# Reading a minibinder's interface with ribosomal protein eS24

Our target is the small ribosomal subunit protein eS24 from Thermoprotei, and our binder is a 70-residue miniprotein.

Target sequence: MKRFIVAEGFKVEVLEEWENKLVERRELIVRINHPAGGTPPRAEVRSEIAKMLGVDADLVYVRSIRTEYGMCESVARVHVYYDVGRALKVEPEHVIRKNRGERGE

Starting design: GGEEEGEEEEEDEIKMDKAFNEIYIAYKAKGITNFDEDKVFKIYFKKVGLEDEKKIKRNFKKNFKIFISQ

Computed backbone of the complex, before any changes:
């Protein structure tokens, strides 16, 4: 089953998914197509992925976004936890902050 | 630049996390409850197959700490 979502200004498509059973999270690789602008902020990508998966945004963490130089496509690594408590224990604090839209991106 | 180097670092981390997850699944399936950190590391290190021992040890300690806290 393919998963994608079309947001205002960009589109997200799941390329790969596996389950990390030790840390109890889903590991996603997603493609982001953003023809109308630059790389979308992590908070916006986080929100759209949460919508696509039907889960609370507090469970979703965008670990990294890499844009090919001069391209409107990016690849992102995303962690989707089953529990917020596990997310806050396992996910690095700087990643959590970046996903909340805090300074120190 | 640093983008290609950063991408390789992430690919390595994914490979290392996958390797540890496979060990975790195998141990759970066999019901192994008496384990030694050095023995687990030896198996993990061989499975990862990367050259950077410092990076491998750092990832291992992160995952092993979670493993023993289960």
């Amino acid at each position: 089953m393919k998963r994608f979502i079309v947001a205002e200004g960009f589109k997200v498509e799941v390329l790969e998914e596996w389950e990390n059973k030790l840390v109890e999270r889903r590991e996603l690789i997603v493609r982001i197509n953003h023809p109308a602008g630059g790389t979308p902020p992590r908070a916006e990508v986080r929100s759209e992925i949460a919508k696509m998966l039907g889960v609370d945004a507090d469970l979703v963490y965008v670990r990294s976004i890499r844009t090919e130089y001069g391209m409107c496509e990016s690849v992102a690594r995303v962690h989707v936890y089953y529990d917020v408590g596990r997310a806050l224990k396992v996910e690095p604090e700087h990643v959590i902050r970046k996903n909340r839209g805090e300074r120190g991106e | 630049g640093g983008e290609e180097e950063g991408e390789e670092e992430e690919e390595d981390e994914i490979k290392m996390d996958k390797a540890f997850n496979e060990i975790y699944i195998a141990y759970k399936a066999k019901g192994i409850t008496n384990f030694d950190e050095d023995k687990v590391f030896k198996i993990y290190f061989k499975k990862v197959g990367l050259e950077d021992e410092k990076k491998i040890k750092r990832n291992f300690k992160k995952n092993f700490k979670i493993f023993i806290s289960q």

The binder's first helix lies along the target's strands. Binder Glu10, Asp17 and Lys18 form salt bridges with target Arg66, Arg25 and Arg77, and Glu16, respectively. Further along, binder Asn21 hydrogen-bonds to the target backbone at a turn, where side chains from helices 1 and 3 gather around target Leu22.

Every structure and every change in binding described here comes from computation, not measurement. Each design adds mutations to the working design, meaning the best one so far.

## 1. E13W and I66R

Binder Glu13, in helix 1, only grazes target Arg77, while Ile66, in helix 3, rests against target Leu22. All told, the E13W/I66R variant is predicted to bind far more weakly, and we keep the starting design. The model cannot place it reliably. A charge beside a leucine may be costly, though the bulky tryptophan could also be responsible.

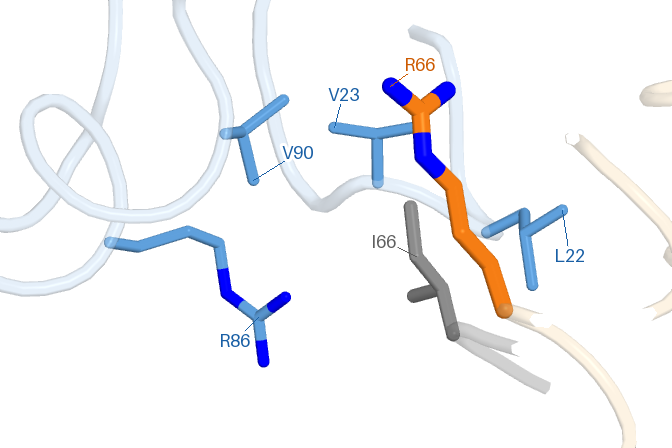
I66R near target Leu22, Val23, Arg86 and Val90, with the old side chain gray, the new one orange and target residues blue. Each close-up shows one of several predicted models, with close polar atoms joined by dashes; the discussion ignores those that don't recur across predictions.

## 2. K18L and N21Q

In helix 1, binder Lys18 pairs with target Glu16 and leans on Trp18. Binder Asn21 touches target Asn20 and hydrogen-bonds to the backbone of Glu19, Lys21 and Leu22. The prediction is that K18L and N21Q leave the binder holding far less tightly. No dependable pose emerges. Leucine cannot form the salt bridge, and glutamine may be too long for those hydrogen bonds.

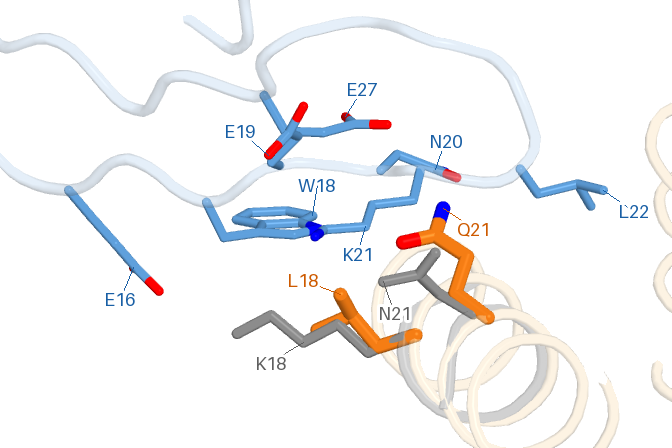
N21Q and K18L, laid onto the earlier design's pose, around target Glu16, Trp18 and Glu19 through Leu22.

## 3. E11L and Y44F

Neither binder Glu11, in helix 1, nor Tyr44, in helix 2, keeps a lasting contact with the target. According to the prediction, the E11L/Y44F variant binds better, and it becomes the working design. The new residues make no lasting contact either, so the interface does not explain the gain. Perhaps they steady the binder's own fold.

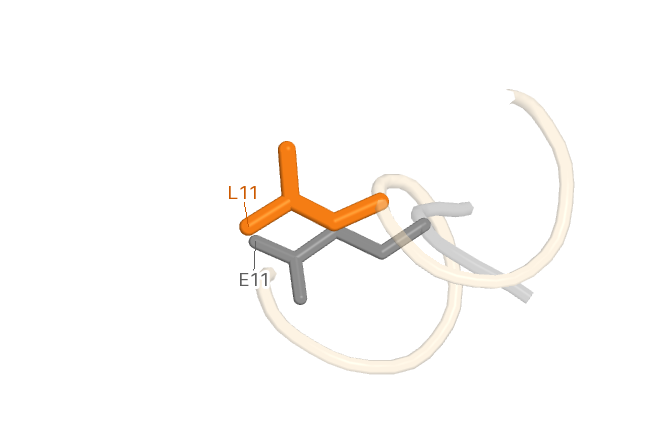
E11L, with no target residue near enough to draw.

## 4. E3H and Y24E

Binder Glu3, in the opening loop, has no regular partner in the working design. Tyr24, in helix 1, lies against target Lys21 and Leu22. In the model, the E3H/Y24E variant looks like a far worse binder, with no trustworthy pose. Losing the ring is the likelier cause, since glutamate offers little nonpolar surface to cover the target's turn.

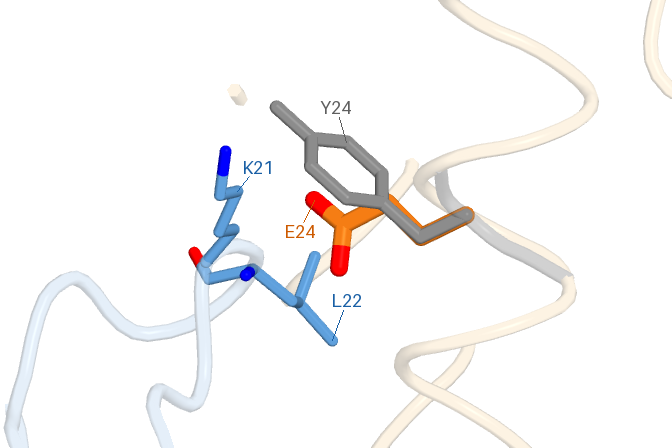
Y24E, laid onto the earlier design's pose, beside target Lys21 and Leu22.

## 5. E3G and F35Y

Binder Glu3 and Phe35 are loop residues without consistent target contacts. With E3G and F35Y, the binder is expected to rank about level with the working design, which we retain. Gly3 just brushes target Arg66 and Tyr35 finds no partner, suggesting that binding depends little on either side chain.

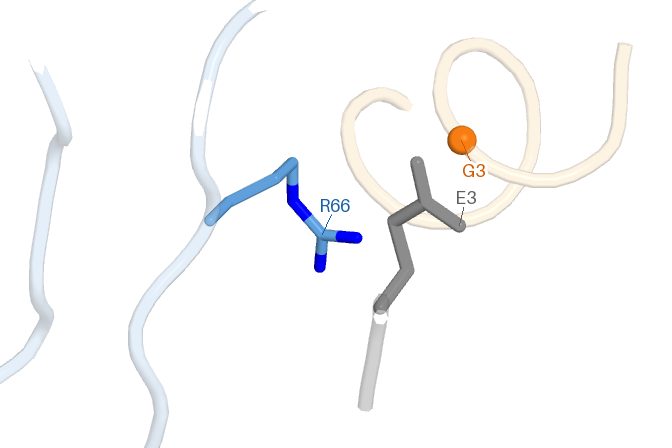
E3G near target Arg66, with the old binder laid onto the new pose.

## 6. K18R and N63F

Binder Lys18 engages target Glu16 and Trp18, and Asn63, in helix 3, touches target Leu22. Set against the working design, the K18R/N63F variant ranks far lower for predicted binding. Both new residues keep those partners, and salt bridges even appear from binder Glu13 to target Arg63 and Arg77, and from binder Asp17 to target Arg25. The contacts leave this loss unexplained.

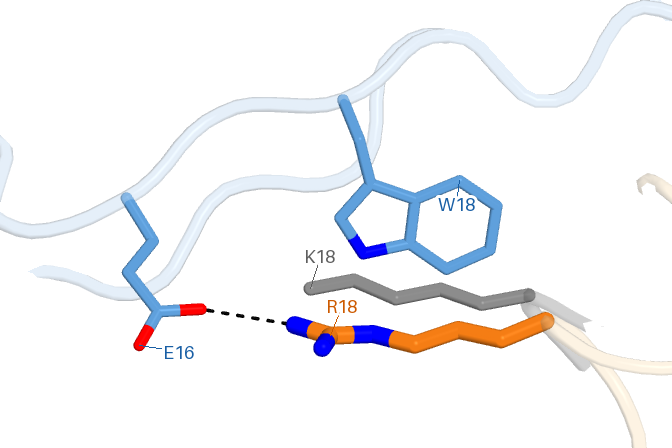
K18R beside target Glu16 and Trp18.

## 7. N21K and I25W

Binder Asn21 nestles against target Trp18 and Asn20 while bonding to the turn's backbone. Ile25, further along helix 1, touches target Lys21. Overall, the N21K/I25W variant is computed to bind far more weakly, and its placement is uncertain. Lysine cannot both donate and accept hydrogen bonds as an amide does, and tryptophan may crowd the turn.

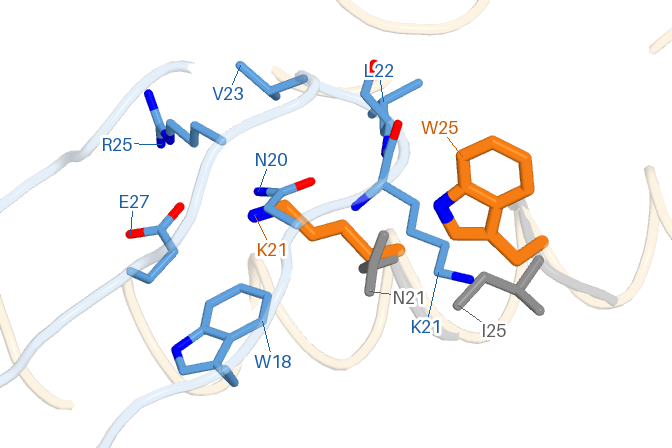
N21K and I25W, laid onto the earlier design's pose, around target Trp18 and Asn20 through Val23.

## 8. E7D and E10S

Early in helix 1, binder Glu7 lies against target Arg66. Binder Glu10 forms a salt bridge with that arginine, hydrogen-bonds to target Ser64 and touches Arg77. E7D and E10S probably leave the binder attached less tightly, by the model's estimate. Asp7 now only skims target Arg66, and Ser10 only skims Arg77. The shorter side chains seem to lack the necessary reach.

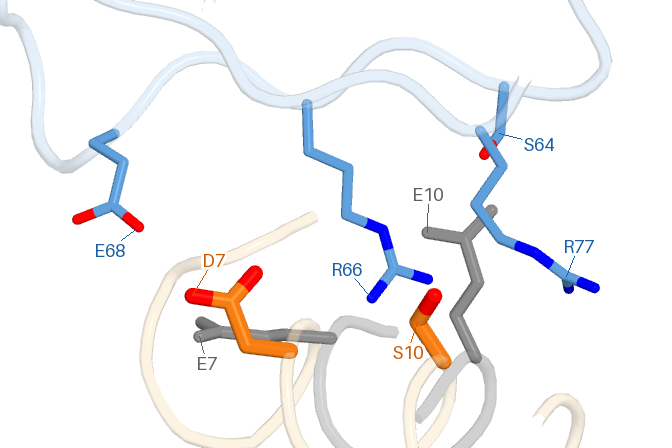
E10S and E7D near target Ser64, Arg66, Glu68 and Arg77.

## 9. E13D and F20E

In helix 1, binder Glu13 has no settled partner, whereas Phe20 covers target Leu22. The prediction has the E13D/F20E variant binding far worse than the working design. Asp13 gains a salt bridge with target Arg63, but Glu20 hardly reaches Leu22, and binder Asn63 loses it too. A new ion pair apparently cannot repay the loss of nonpolar cover.

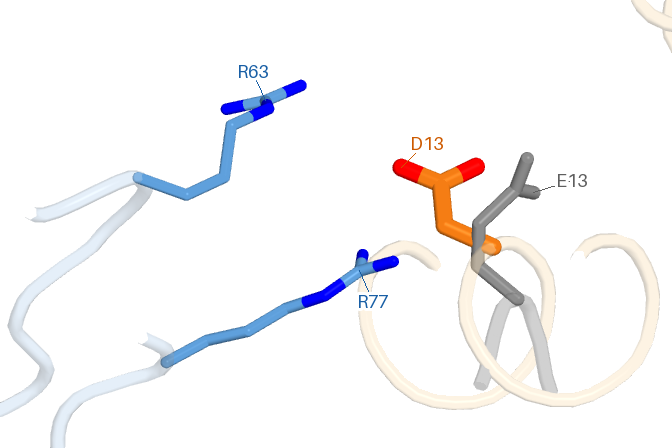
E13D near target Arg63 and Arg77.

## 10. I14A and K18L

Binder Ile14, in helix 1, rests on target Arg77, and Lys18 meets target Glu16 and Trp18. The I14A/K18L variant looks like a worse binder in the prediction. Ala14 and Leu18 still touch Arg77 and Trp18, but the bridge to Glu16 is gone. Binder Glu10 also trades target Ser64 and Arg66 for Arg63. The lost bridge, the smaller side chain or both may be responsible.

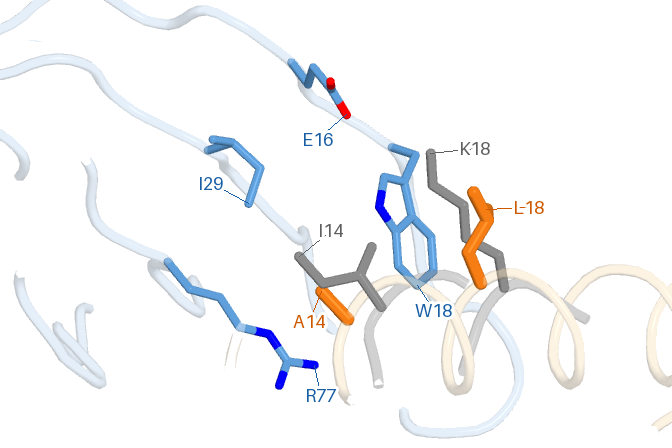
I14A and K18L near target Glu16, Trp18, Ile29 and Arg77.

## 11. E10F and F67W

Binder Glu10 contacts target Ser64, Arg66 and Arg77, while Phe67, in helix 3, borders target Leu22. With E10F and F67W, the binder is predicted to rank roughly alongside the working design, so neither is adopted. Phe10 spreads over target Ser64, Val75, Ala76 and Arg77, and Trp67 stays on Leu22. Broad packing may be able to replace the glutamate's polar bonds.

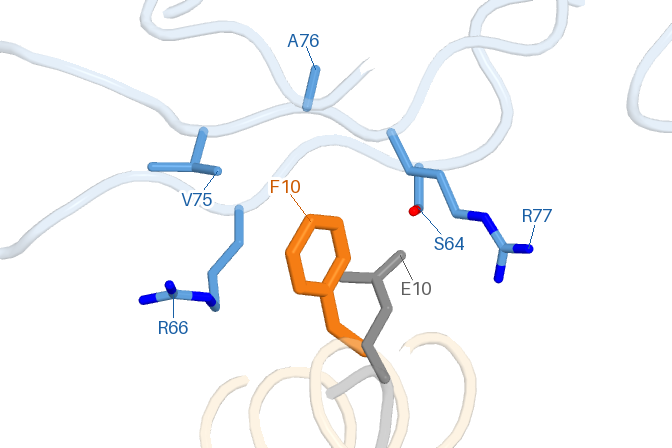
E10F near target Ser64, Arg66, Val75, Ala76 and Arg77.

## 12. E13Q and D17Q

Binder Glu13 lacks a regular partner. Asp17, also in helix 1, touches target Trp18 and sits near the like-charged Glu27. Compared with the working design, the E13Q/D17Q variant ranks far lower in modelled binding. Gln13 merely grazes target Arg77, and Gln17 grazes Asn20, Arg25 and Glu27. Attraction to the nearby arginines may matter more than relieving repulsion from Glu27.

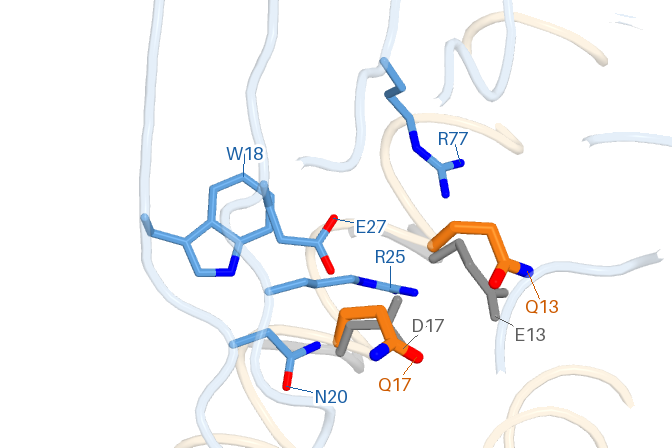
D17Q and E13Q near target Trp18, Asn20, Arg25, Glu27 and Arg77.

## 13. F20M and F67M

Binder Phe20 and Phe67 press on target Leu22 from helices 1 and 3. On balance, the F20M/F67M variant is predicted to bind more strongly, and it becomes the working design. Both methionines keep hold of Leu22, and binder Ile66 now also reaches target Val23. Flexible nonpolar chains may fit around the turn better than rigid rings, though we cannot credit either mutation alone.

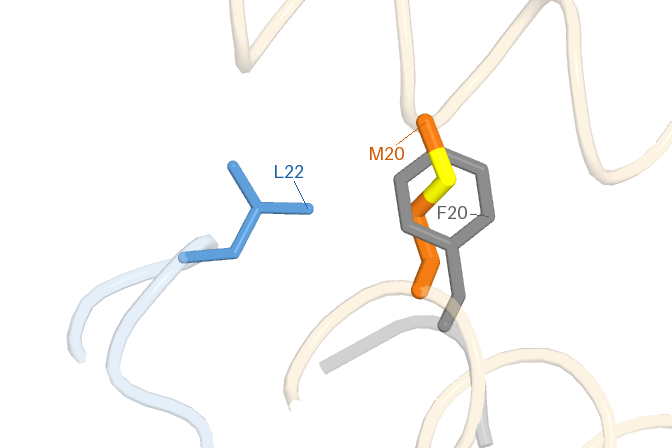
F20M beside target Leu22.

## 14. E4G and I68V

Binder Glu4, in the opening loop, and Ile68, in helix 3, have no persistent target contacts. E4G and I68V are expected to leave the binder holding about as tightly, and we pass them over. Neither new residue engages the target, which fits the neutral result.

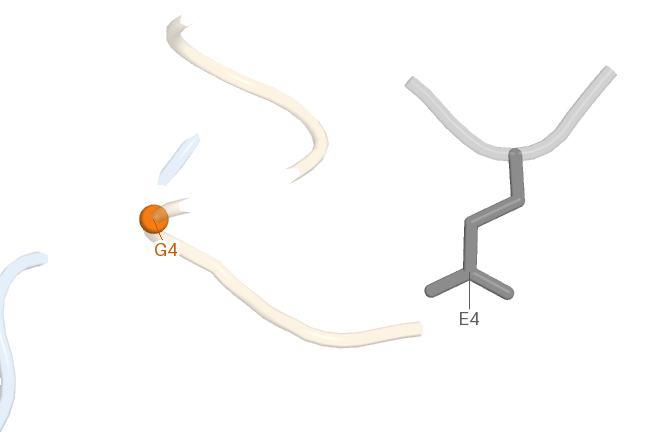
E4G, with the old binder laid onto the new pose and no target residue near enough to draw.

## 15. E10Y and K18F

Binder Glu10 bonds to target Ser64 and Arg66, and Lys18 meets target Glu16 and Trp18. According to the prediction, the E10Y/K18F variant binds worse. Tyr10 only brushes Arg66. Phe18 keeps Trp18 but loses Glu16, and binder Asp17 slips off Trp18. Salt bridges seem to be surrendered here without the broad packing that Phe10 supplied in design 11.

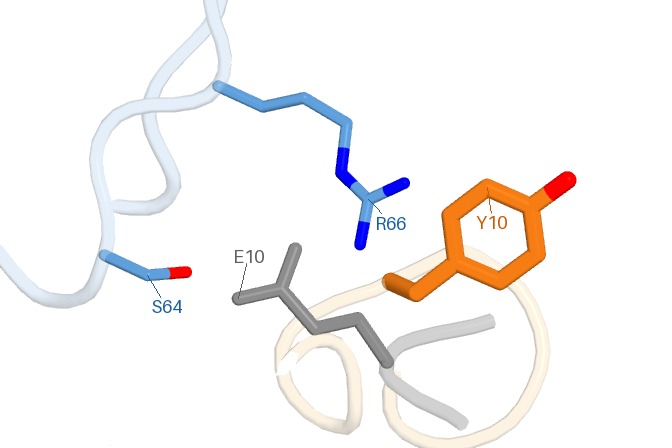
E10Y near target Ser64 and Arg66.

## 16. M20L and I66L

Binder Met20 touches target Leu22, and Ile66 touches both Leu22 and Val23. As modelled, the M20L/I66L variant looks like a worse binder. Leu20 maintains its contact, but Leu66 scarcely meets either target residue, and binder Asn63 loses Leu22, although polar bonds appear elsewhere. Shape evidently may matter here as well as nonpolar character.

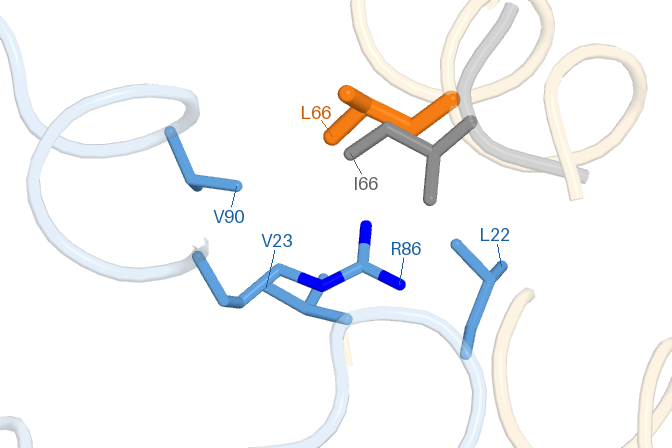
I66L near target Leu22, Val23, Arg86 and Val90.

## 17. G1N and N63H

Binder Gly1, at the chain's tip, has no regular partner, and Asn63 adjoins target Leu22. With G1N and N63H, the binder likely ranks about level in predicted binding, and the working design stands. Asn1 stays free, and His63 keeps Leu22, though binder Ile66 loses target Val23. Position 63 appears to tolerate a modest polar ring.

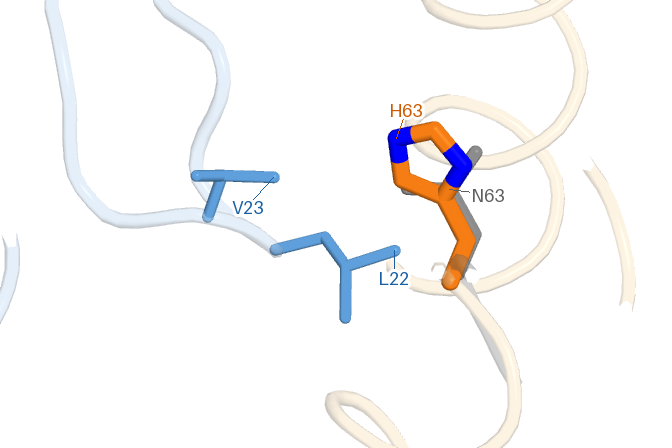
N63H near target Leu22 and Val23.

## 18. E5K and I66P

Binder Glu5, in the opening loop, makes no lasting contact, while Ile66 sits against target Leu22 and Val23. Next to the working design, the E5K/I66P variant ranks far lower for computed binding. Pro66 retains only Val23, Lys5 grazes target Arg66, and binder Glu10 loses its bridge to that arginine. Proline may distort helix 3, and lysine brings positive charge toward an arginine.

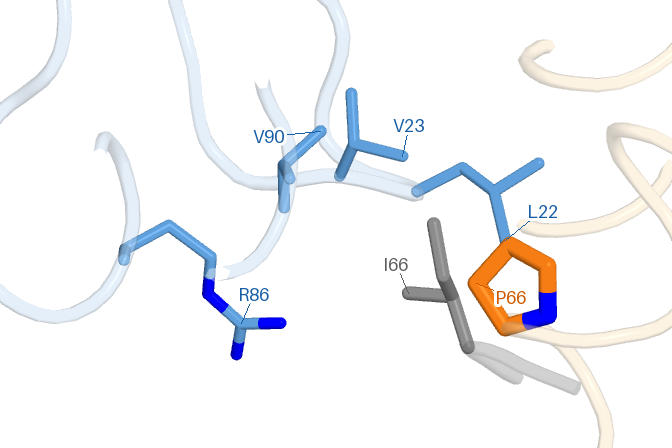
I66P near target Leu22, Val23, Arg86 and Val90.

## 19. E51K and N63H

Binder Glu51 lies in a loop without a regular target partner, and Asn63 touches target Leu22. All told, the E51K/N63H variant is predicted to bind about the same, so it is not carried forward. Lys51 finds no partner, and His63 again keeps Leu22. Binder Glu13 gains salt bridges with target Arg63 and Arg77, without apparent benefit.

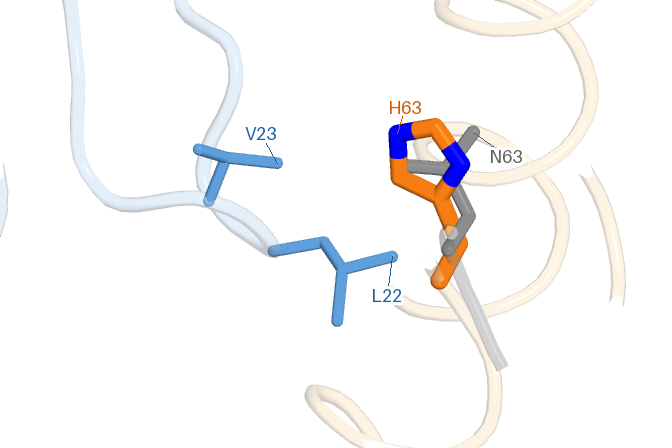
N63H beside target Leu22 and Val23.

## What this target wants from a binder

The best design overall is design 13, carrying E11L, Y44F, F20M and F67M. It is predicted to bind far better than the starting design, and its modelled interface is confident.

Final design: GGEEEGEEEELDEIKMDKAMNEIYIAYKAKGITNFDEDKVFKIFFKKVGLEDEKKIKRNFKKNFKIMISQ

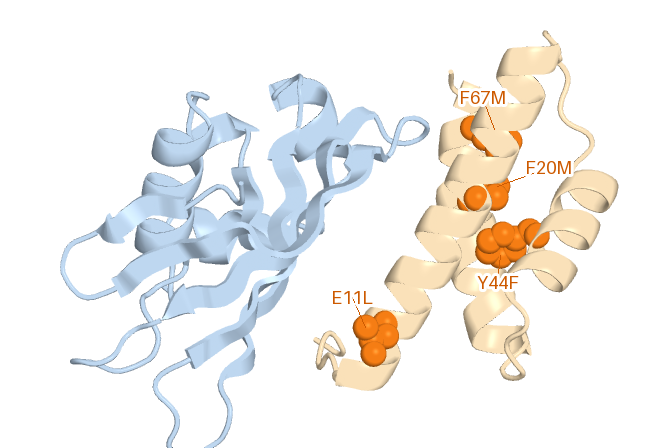
The final complex, with the target pale blue, the binder pale orange and side chains that differ from the start as orange spheres.

Because mutations come in pairs, preferences at single positions remain inferences. The predictions favor a close, largely nonpolar cradle around target Leu22, formed by binder Met20, Tyr24, Ile66 and Met67, with Ile25 against target Lys21. Asparagine or histidine serves at binder position 63. At the target's turn, they favor the short amide of binder Asn21 for bonding to the backbone.

Along the strands, they favor binder Lys18 facing target Glu16 and Trp18, Asp17 near target Arg25 and Arg77, and Ile14 against Arg77. Binder position 10 seems to need either glutamate's polar reach or phenylalanine's broad packing. Leu11 and Phe44 help as a pair without steadily touching the target.

The predictions disfavor charged residues in the cradle, proline at binder position 66, longer side chains at 21, and shortening 7 and 10 together. Extra salt bridges from binder position 13 bring no evident gain, so preserving the fit around target Leu22 comes first.